Q: The target is coenzyme PQQ synthesis protein D (PqqD) from Actinomycetes.

Its sequence: MADIALSPFVTMIESEDGMVFLNQRTGRYWQLNGTGSEVVRLLLSGETVESAASRLQEKYPEASGQAVSDVRTLVRRLQAAKLLAR

The starting nanobody, numbered sequentially and not by an antibody scheme: EVQLVESGGGLVQAGGSLRLFCAASGFTLSNYNVAWLRQAPGKRREWVAMIFYDGNTNYADSVKDRFTISRDNAKNTVSLQMNSLKPEDTAIYFCAALKALSGGAGESYVHWGQGTQVTVSS

A model of the two together, with the target as the first chain:
């Protein structure tokens, strides 16, 4: 699986419960809250989609049946918005 | 009519302090993350500080420990206290309000101010 990284012109601004991406080329902003920001932190640190999903399932067991699909969907959305690169 | 207006800029000597304000009309800042950015002549706009809707803050390394961002929801404002100013801090300062999303993730509509000039003389 290819490593997940920020796109070259994107600044990521973090808080405990969220993050904001600023695309310095376009001037557009994108936001993540809560669990999404936690997942992105794991992926940027080098975790796989499967490992990040496993951690999500441990923390939120009532949502466990969809965790891998949810993480993949989030990654695709962020890549489509040009916030994450391969 | 939706507006975001910066104020408090001016000329100050190095080592001095200024306090900038960002005031919203036509919308309520309480559900917004608010950022300060700045742009020096001939340079790209750079992020300075952010206060999230929940009160958490983050700062660019170049201003950490000198600048403080604060929110006053009752007055519908965000402020930036700038201490120990340096000539490198000379720029037009902009505030930007990004609506906090309840649904997890998405592109935010951004309200921008017109900017306020800060000039730090040596």

A: All the structures and binding outcomes here are computed predictions, not measurements.

Q: What happens with p.Asn33Tyr + p.Phe52Asn, in the binder's CDR1 and CDR2?

A: The starting design, our baseline, has no reliable placement on the target, so its contacts are unknown. The pair is predicted to destabilize the complex. The mutant cannot be placed reliably either, and the effects of the two edits cannot be separated.

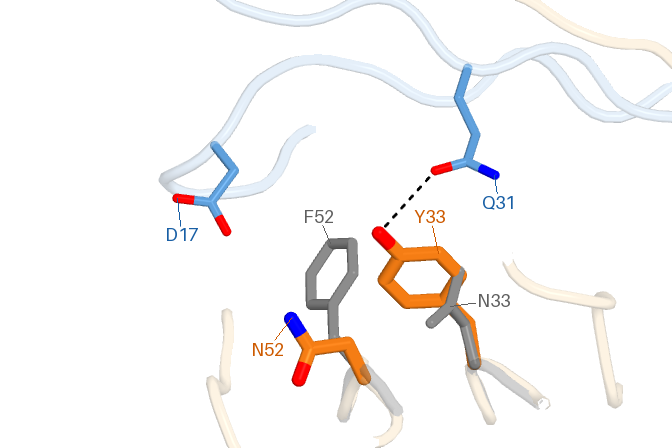
The p.Asn33Tyr + p.Phe52Asn edits near target Asp17 and Gln31, with the old binder overlaid on the new pose, old side chains gray, new ones orange and target residues blue. Only one of the repeated predictions is pictured each time, with dashes for its possible hydrogen bonds; the text goes by what most predictions agree on, which may be fewer bonds.

Q: And p.Ala100Thr, in CDR3?

A: What Ala100 touches is unknown. Threonine, which adds a branch and a hydroxyl, is predicted to destabilize the complex. The pose remains too uncertain to show why.

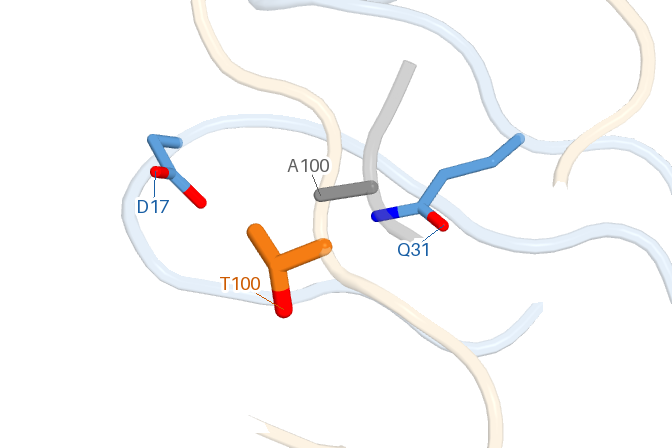
The p.Ala100Thr edit with target Asp17 and Gln31.

Q: What about removing a negative charge from CDR2 with p.Asp54Asn?

A: Asp54 has no assignable partners, and the edit is predicted to leave stability about the same. Asn54 does form a modelled hydrogen bond to target Asp17, but that brings no clear gain, and the baseline stays.

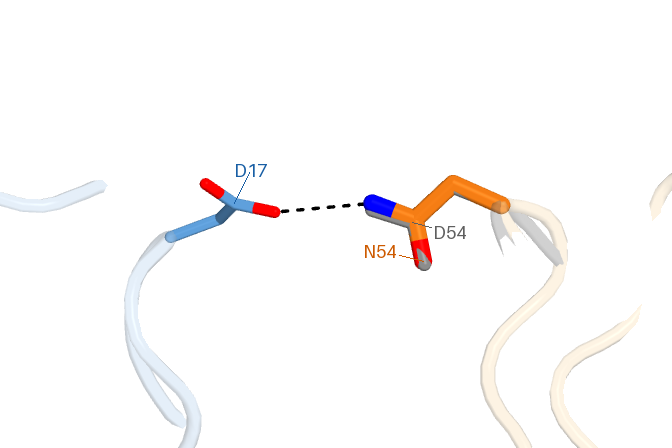
The p.Asp54Asn edit beside target Asp17, with the old binder overlaid on the new pose.

Q: How does p.Phe52Val fare?

A: It swaps a CDR2 ring, whose contacts are unresolved, for a small branched side chain. The swap is predicted to destabilize the complex. Lost hydrophobic surface could be responsible, though there is no dependable pose to support that.

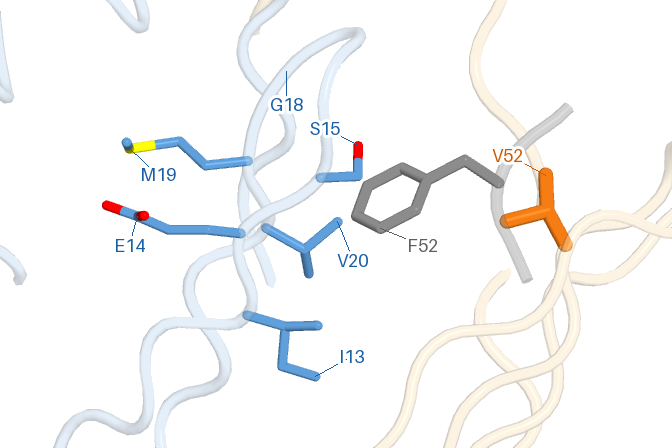
The p.Phe52Val edit among target Ile13, Glu14, Ser15 and Val20.

Q: What does p.Ser108Tyr do?

A: Ser108 sits in CDR3, with undetermined partners. The much bulkier tyrosine is predicted to destabilize the complex, and the mutant's placement is too doubtful to offer a reason.

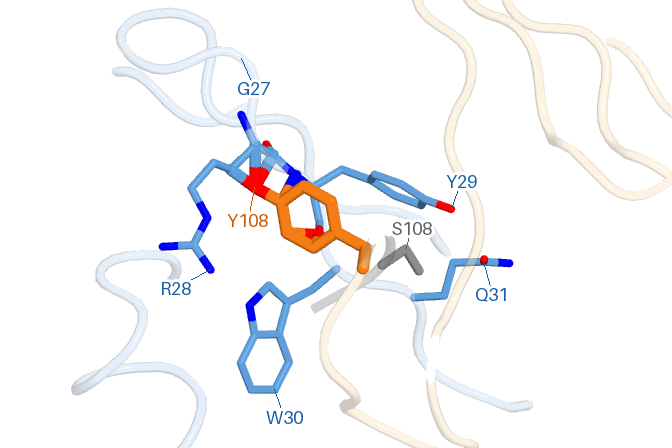
The p.Ser108Tyr edit alongside target Gly27 through Gln31.

Q: And p.Asn33Thr, back in CDR1?

A: The contacts of binder Asn33 are likewise unknown. This mutant is predicted to destabilize the complex, again without a trustworthy pose. Both side chains are polar, so polarity alone seems insufficient here.

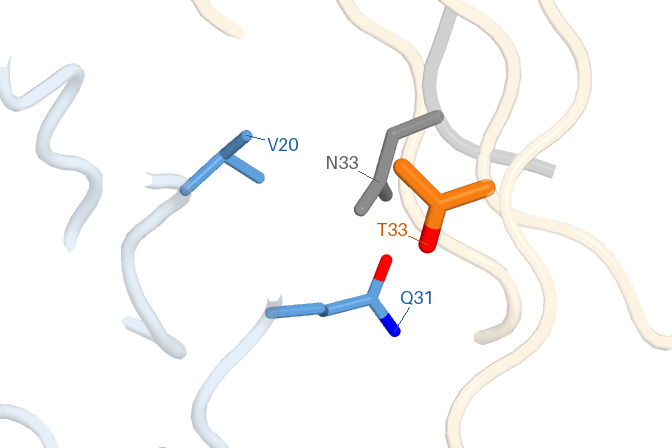
The p.Asn33Thr edit with target Val20 and Gln31.

Q: What comes of p.Glu107Tyr, in CDR3?

A: An acid with no established partner becomes a neutral aromatic residue, which is predicted to destabilize the complex. No reliable contacts explain this, and the starting design is still the baseline.

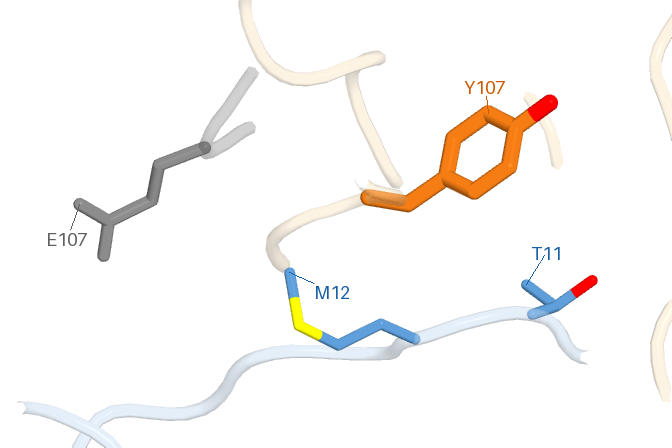
The p.Glu107Tyr edit near target Thr11 and Met12, with the old binder overlaid on the new pose.

Q: What about p.Gly104Ile + p.Ala105Phe?

A: Two tiny CDR3 residues with unknown contacts become large and hydrophobic. Together the edits are predicted to stabilize the complex, and the mutant becomes the baseline.

There is now a credible pose. Phe105 nestles among target Trp30 and Leu32 on a strand, Leu74, Arg77, Leu78 and Ala81 on a helix, and Leu83, with a backbone hydrogen bond to Arg77. Ile104 rests against target Asn33, and their backbones hydrogen-bond. Filling that largely nonpolar pocket plausibly anchors the loop, although neither edit can be credited alone.

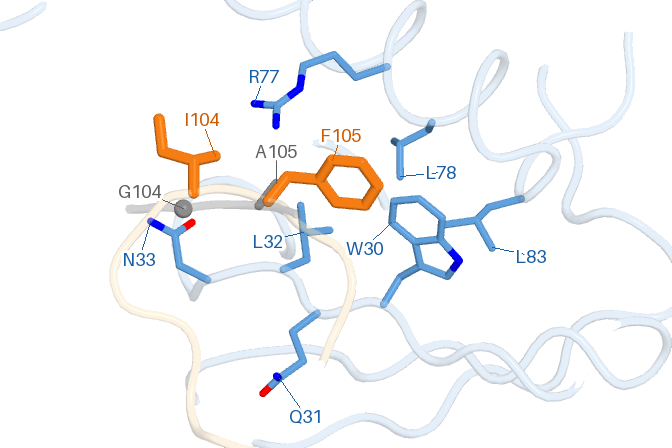
The p.Gly104Ile + p.Ala105Phe edits with target Trp30, Leu32, Asn33, Arg77, Leu78 and Leu83.

Q: How does the charge reversal p.Lys99Glu compare?

A: Lys99, in CDR3, makes a backbone hydrogen bond to target Gln31. Predicted stability is essentially unchanged, and the edit is not kept. Glu99 retains the bond, while binder Asn58 gains contact with target Ile13. A residue that interacts through its backbone may depend little on its charge.

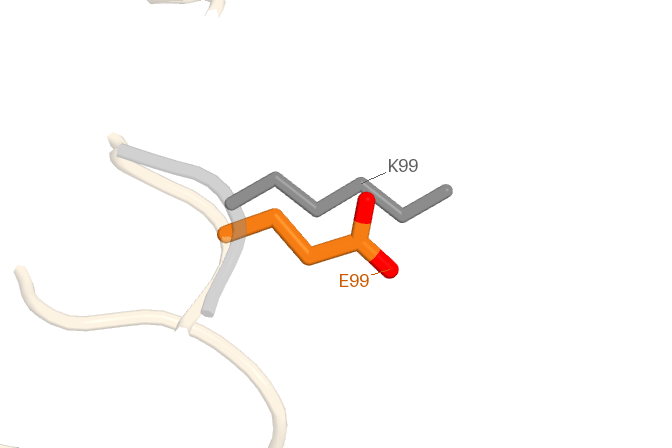
The p.Lys99Glu edit, with no target residue close enough to draw.

Q: And p.Lys99His, at the same position?

A: Starting from that same bond to target Gln31, histidine is predicted to destabilize the complex greatly. The binder can no longer be placed with confidence. Since glutamate is tolerated, losing the positive charge is an unlikely cause, and the contacts leave the result unexplained.

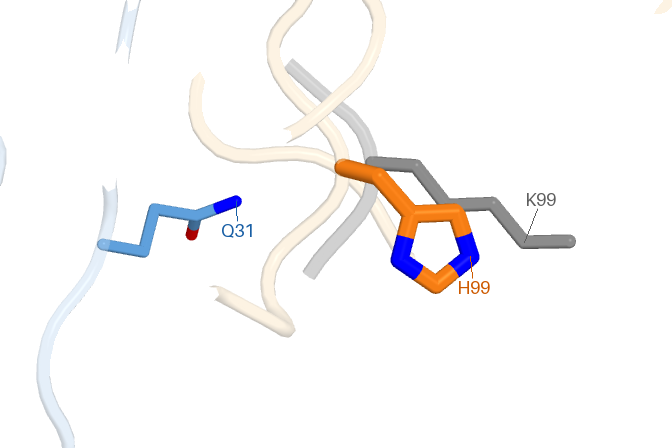
The p.Lys99His edit near target Gln31, with the mutant overlaid on the earlier pose.

Q: What does p.Ala100Val do next door?

A: Ala100 only grazes target Gln31. Valine is predicted to stabilize the complex and joins the baseline. It hardly reaches Gln31 either, but binder Leu98 now meets target Val20, suggesting an indirect effect on the loop. Similarly shaped threonine is unfavorable in the starting design, so valine's nonpolar character or the changed background may matter.

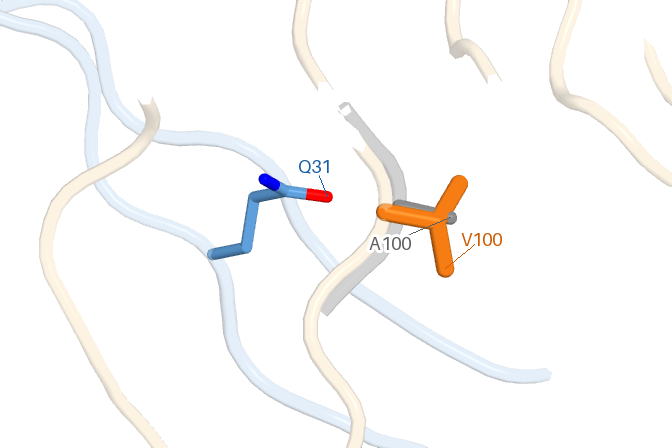
The p.Ala100Val edit beside target Gln31.

Q: How about p.Asp54Ser?

A: In this baseline, Asp54 of CDR2 lies close to another negative charge, target Asp17. The edit is predicted to stabilize the complex and is carried forward. Ser54 and binder Asn56 both hydrogen-bond to Asp17, binder Tyr53 leans against it, and binder Asn58 contacts target Ile13.

Relief of repulsion probably helps, yet asparagine also removes the charge and gives no gain in the starting design. Serine's smaller size may let its neighbors approach, or the benefit may require the remodelled CDR3.

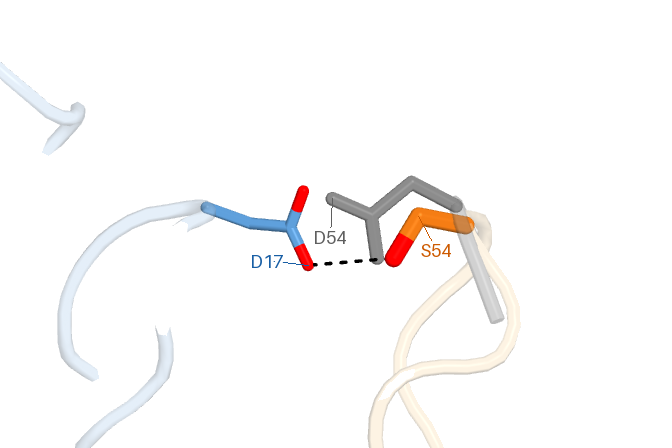
The p.Asp54Ser edit beside target Asp17.

Q: What happens with p.Glu107Asn?

A: Glu107 lies against target Arg28 and Trp30 and forms a salt bridge with the arginine. Replacing it is predicted to strongly destabilize the complex. Asn107 keeps only the Trp30 contact, so the shorter, neutral side chain probably lacks both the reach and the charge that suit Arg28.

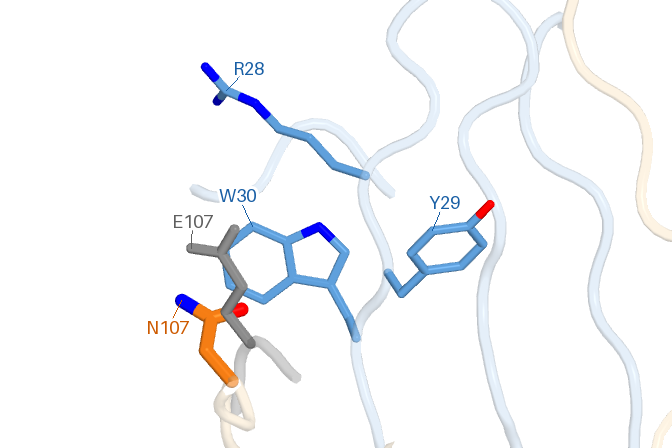
The p.Glu107Asn edit with target Arg28, Tyr29 and Trp30.

Q: And p.Ile104Arg + p.Phe105Tyr?

A: Ile104 touches target Asn33 and Gly36, while Phe105 occupies the pocket between strand and helix. This combination is predicted to destabilize the complex severely.

Arg104 keeps only the backbone bond to target Asn33. Tyr105 still touches target Leu32, Leu74 and Arg77, but loses Trp30, Leu78, Ala81, Leu83 and the hydrogen bond to Arg77. Elsewhere, binder Arg44 picks up target Phe9, and binder Asn58 leaves target Ile13. Added polarity likely suits this greasy patch poorly, though either edit could be responsible.

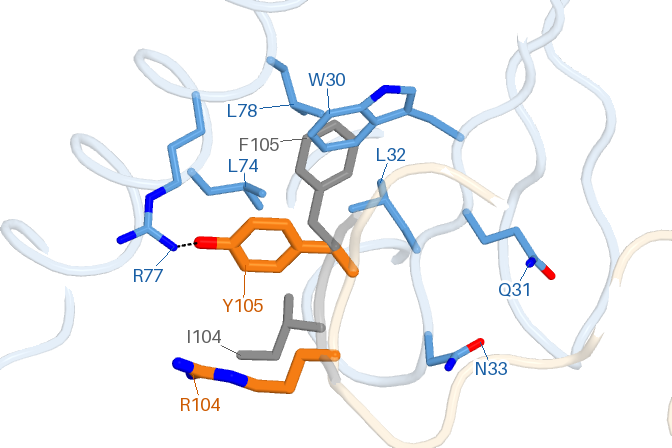
The p.Ile104Arg + p.Phe105Tyr edits with target Trp30, Leu32, Asn33, Leu74, Arg77 and Leu78.

Q: What is the effect of p.Phe52Arg?

A: Phe52 now spreads across target Ile13, Glu14, Ser15, Asp17 and Val20. Arginine is predicted to destabilize the complex by a wide margin, leaving no dependable pose. Despite the nearby acids, this surface seems to prefer a broad nonpolar ring, which also fits the earlier valine and asparagine mutants.

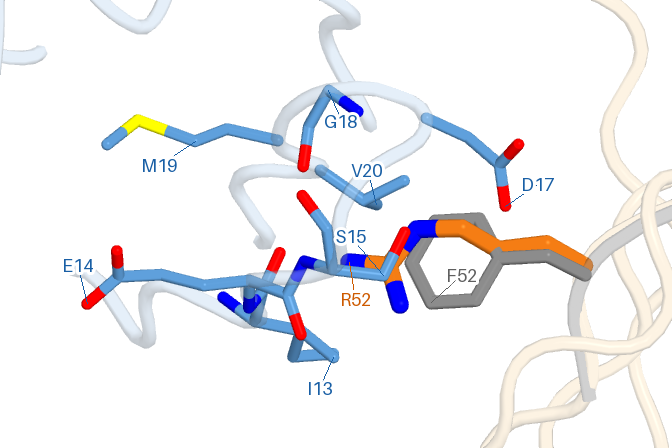
The p.Phe52Arg edit near target Ile13, Glu14, Ser15, Asp17 and Val20, with the mutant overlaid on the earlier pose.

Q: What about p.Ser108Gly?

A: Ser108 pairs its backbone with that of target Tyr29, touches Tyr29 and Gln31, and hydrogen-bonds to Gln31. With glycine, the mutant is predicted to destabilize the complex. Only the backbone pairing survives at that position. Binder Asn33 and Leu101 also lose target Gln31, and binder Asn58 loses target Ile13. As tyrosine is unfavorable too, a small polar side chain may be what supports this network.

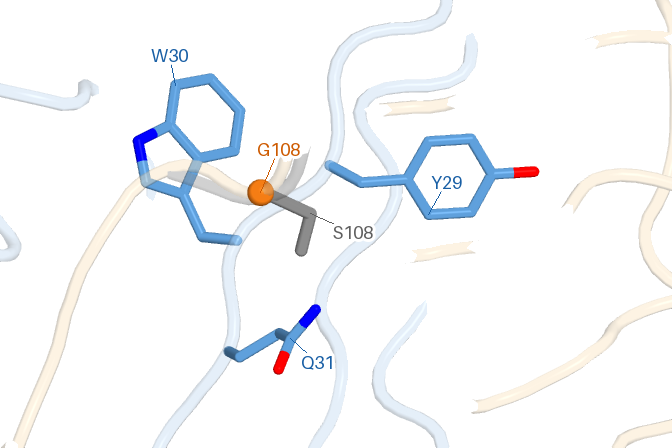
The p.Ser108Gly edit with target Tyr29, Trp30 and Gln31.

Q: How does p.Leu98Arg turn out?

A: Leu98, in CDR3, sits against target Val20 and Tyr29. The change is predicted to destabilize the complex sharply, and the pose becomes uncertain. A long, charged side chain is presumably hard to accommodate against those hydrophobic neighbors.

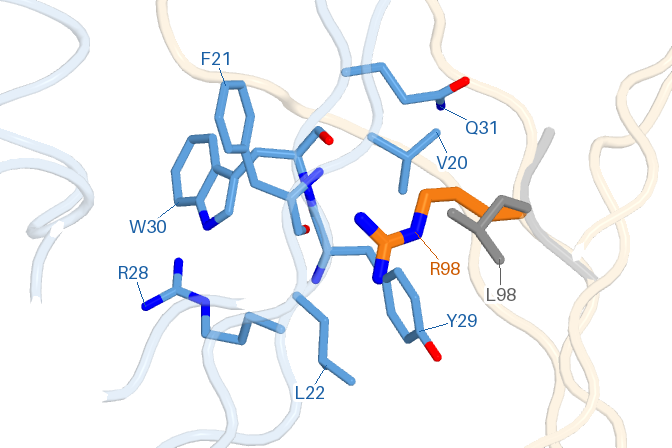
The p.Leu98Arg edit near target Val20, Leu22 and Tyr29, with the mutant overlaid on the earlier pose.

Q: And p.Phe105Trp?

A: Phe105 contacts target Trp30, Leu32, Leu74, Arg77, Leu78, Ala81 and Leu83. Tryptophan is predicted to greatly destabilize the complex. It keeps most of those neighbors but loses Ala81 and the backbone hydrogen bond to Arg77. The larger ring may seat poorly, although the contact changes are modest for so large an effect.

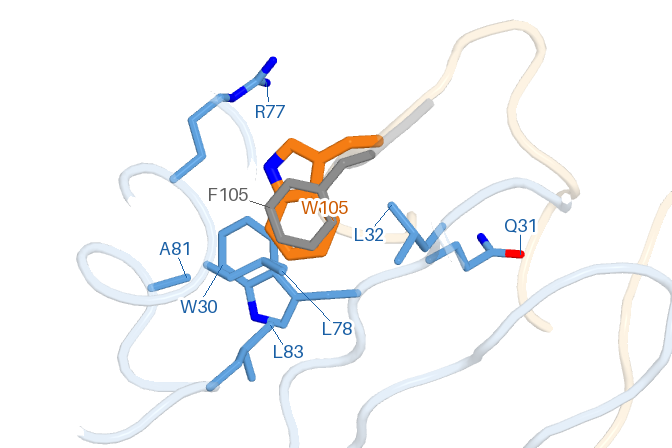
The p.Phe105Trp edit among target Trp30, Leu32, Arg77, Leu78, Ala81 and Leu83.

Q: Which design comes out best overall?

A: The one carrying p.Asp54Ser + p.Ala100Val + p.Gly104Ile + p.Ala105Phe. Relative to the start, it is predicted to stabilize the complex greatly, with moderate confidence in the modelled interface.

Its sequence: EVQLVESGGGLVQAGGSLRLFCAASGFTLSNYNVAWLRQAPGKRREWVAMIFYSGNTNYADSVKDRFTISRDNAKNTVSLQMNSLKPEDTAIYFCAALKVLSGIFGESYVHWGQGTQVTVSS

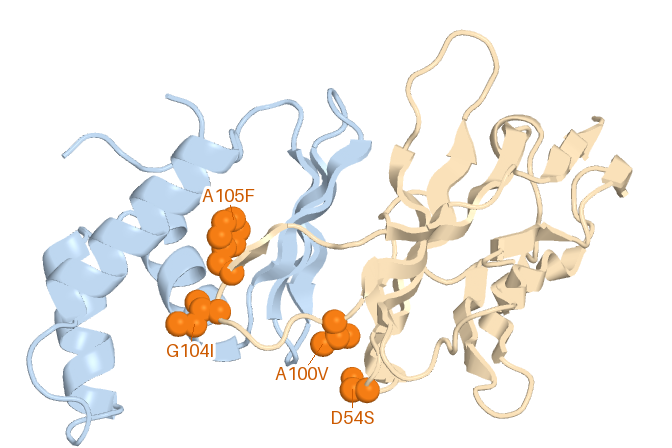
The whole final complex, with the target pale blue, the binder pale orange and side chains that differ from the start as orange spheres.

Q: So what does this target want from a binder?

A: The predictions favor a hydrophobic CDR3 anchor, with Phe105 in the pocket between strand and helix and Ile104 beside it. Binder Ile104, Gly106 and Ser108 pair their backbones with target Asn33, Gln31 and Tyr29, respectively. Around them, the favored side chains are an acid at 107 for target Arg28, a small hydroxyl-bearing one at 108 for target Gln31, leucine at 98 for target Val20 and Tyr29, and valine at 100, probably as loop support.

In CDR2, they favor Phe52 over target Ile13 and Val20, and a small, neutral hydrogen-bond donor at 54 facing target Asp17. In CDR1, they favor keeping Asn33, which bonds to target Gln31.

They argue against arginine at binder positions 52 or 98, histidine at 99, a negative charge at 54, losing the acid at 107, glycine or tyrosine at 108, tryptophan at 105, and a more polar pair at 104 and 105.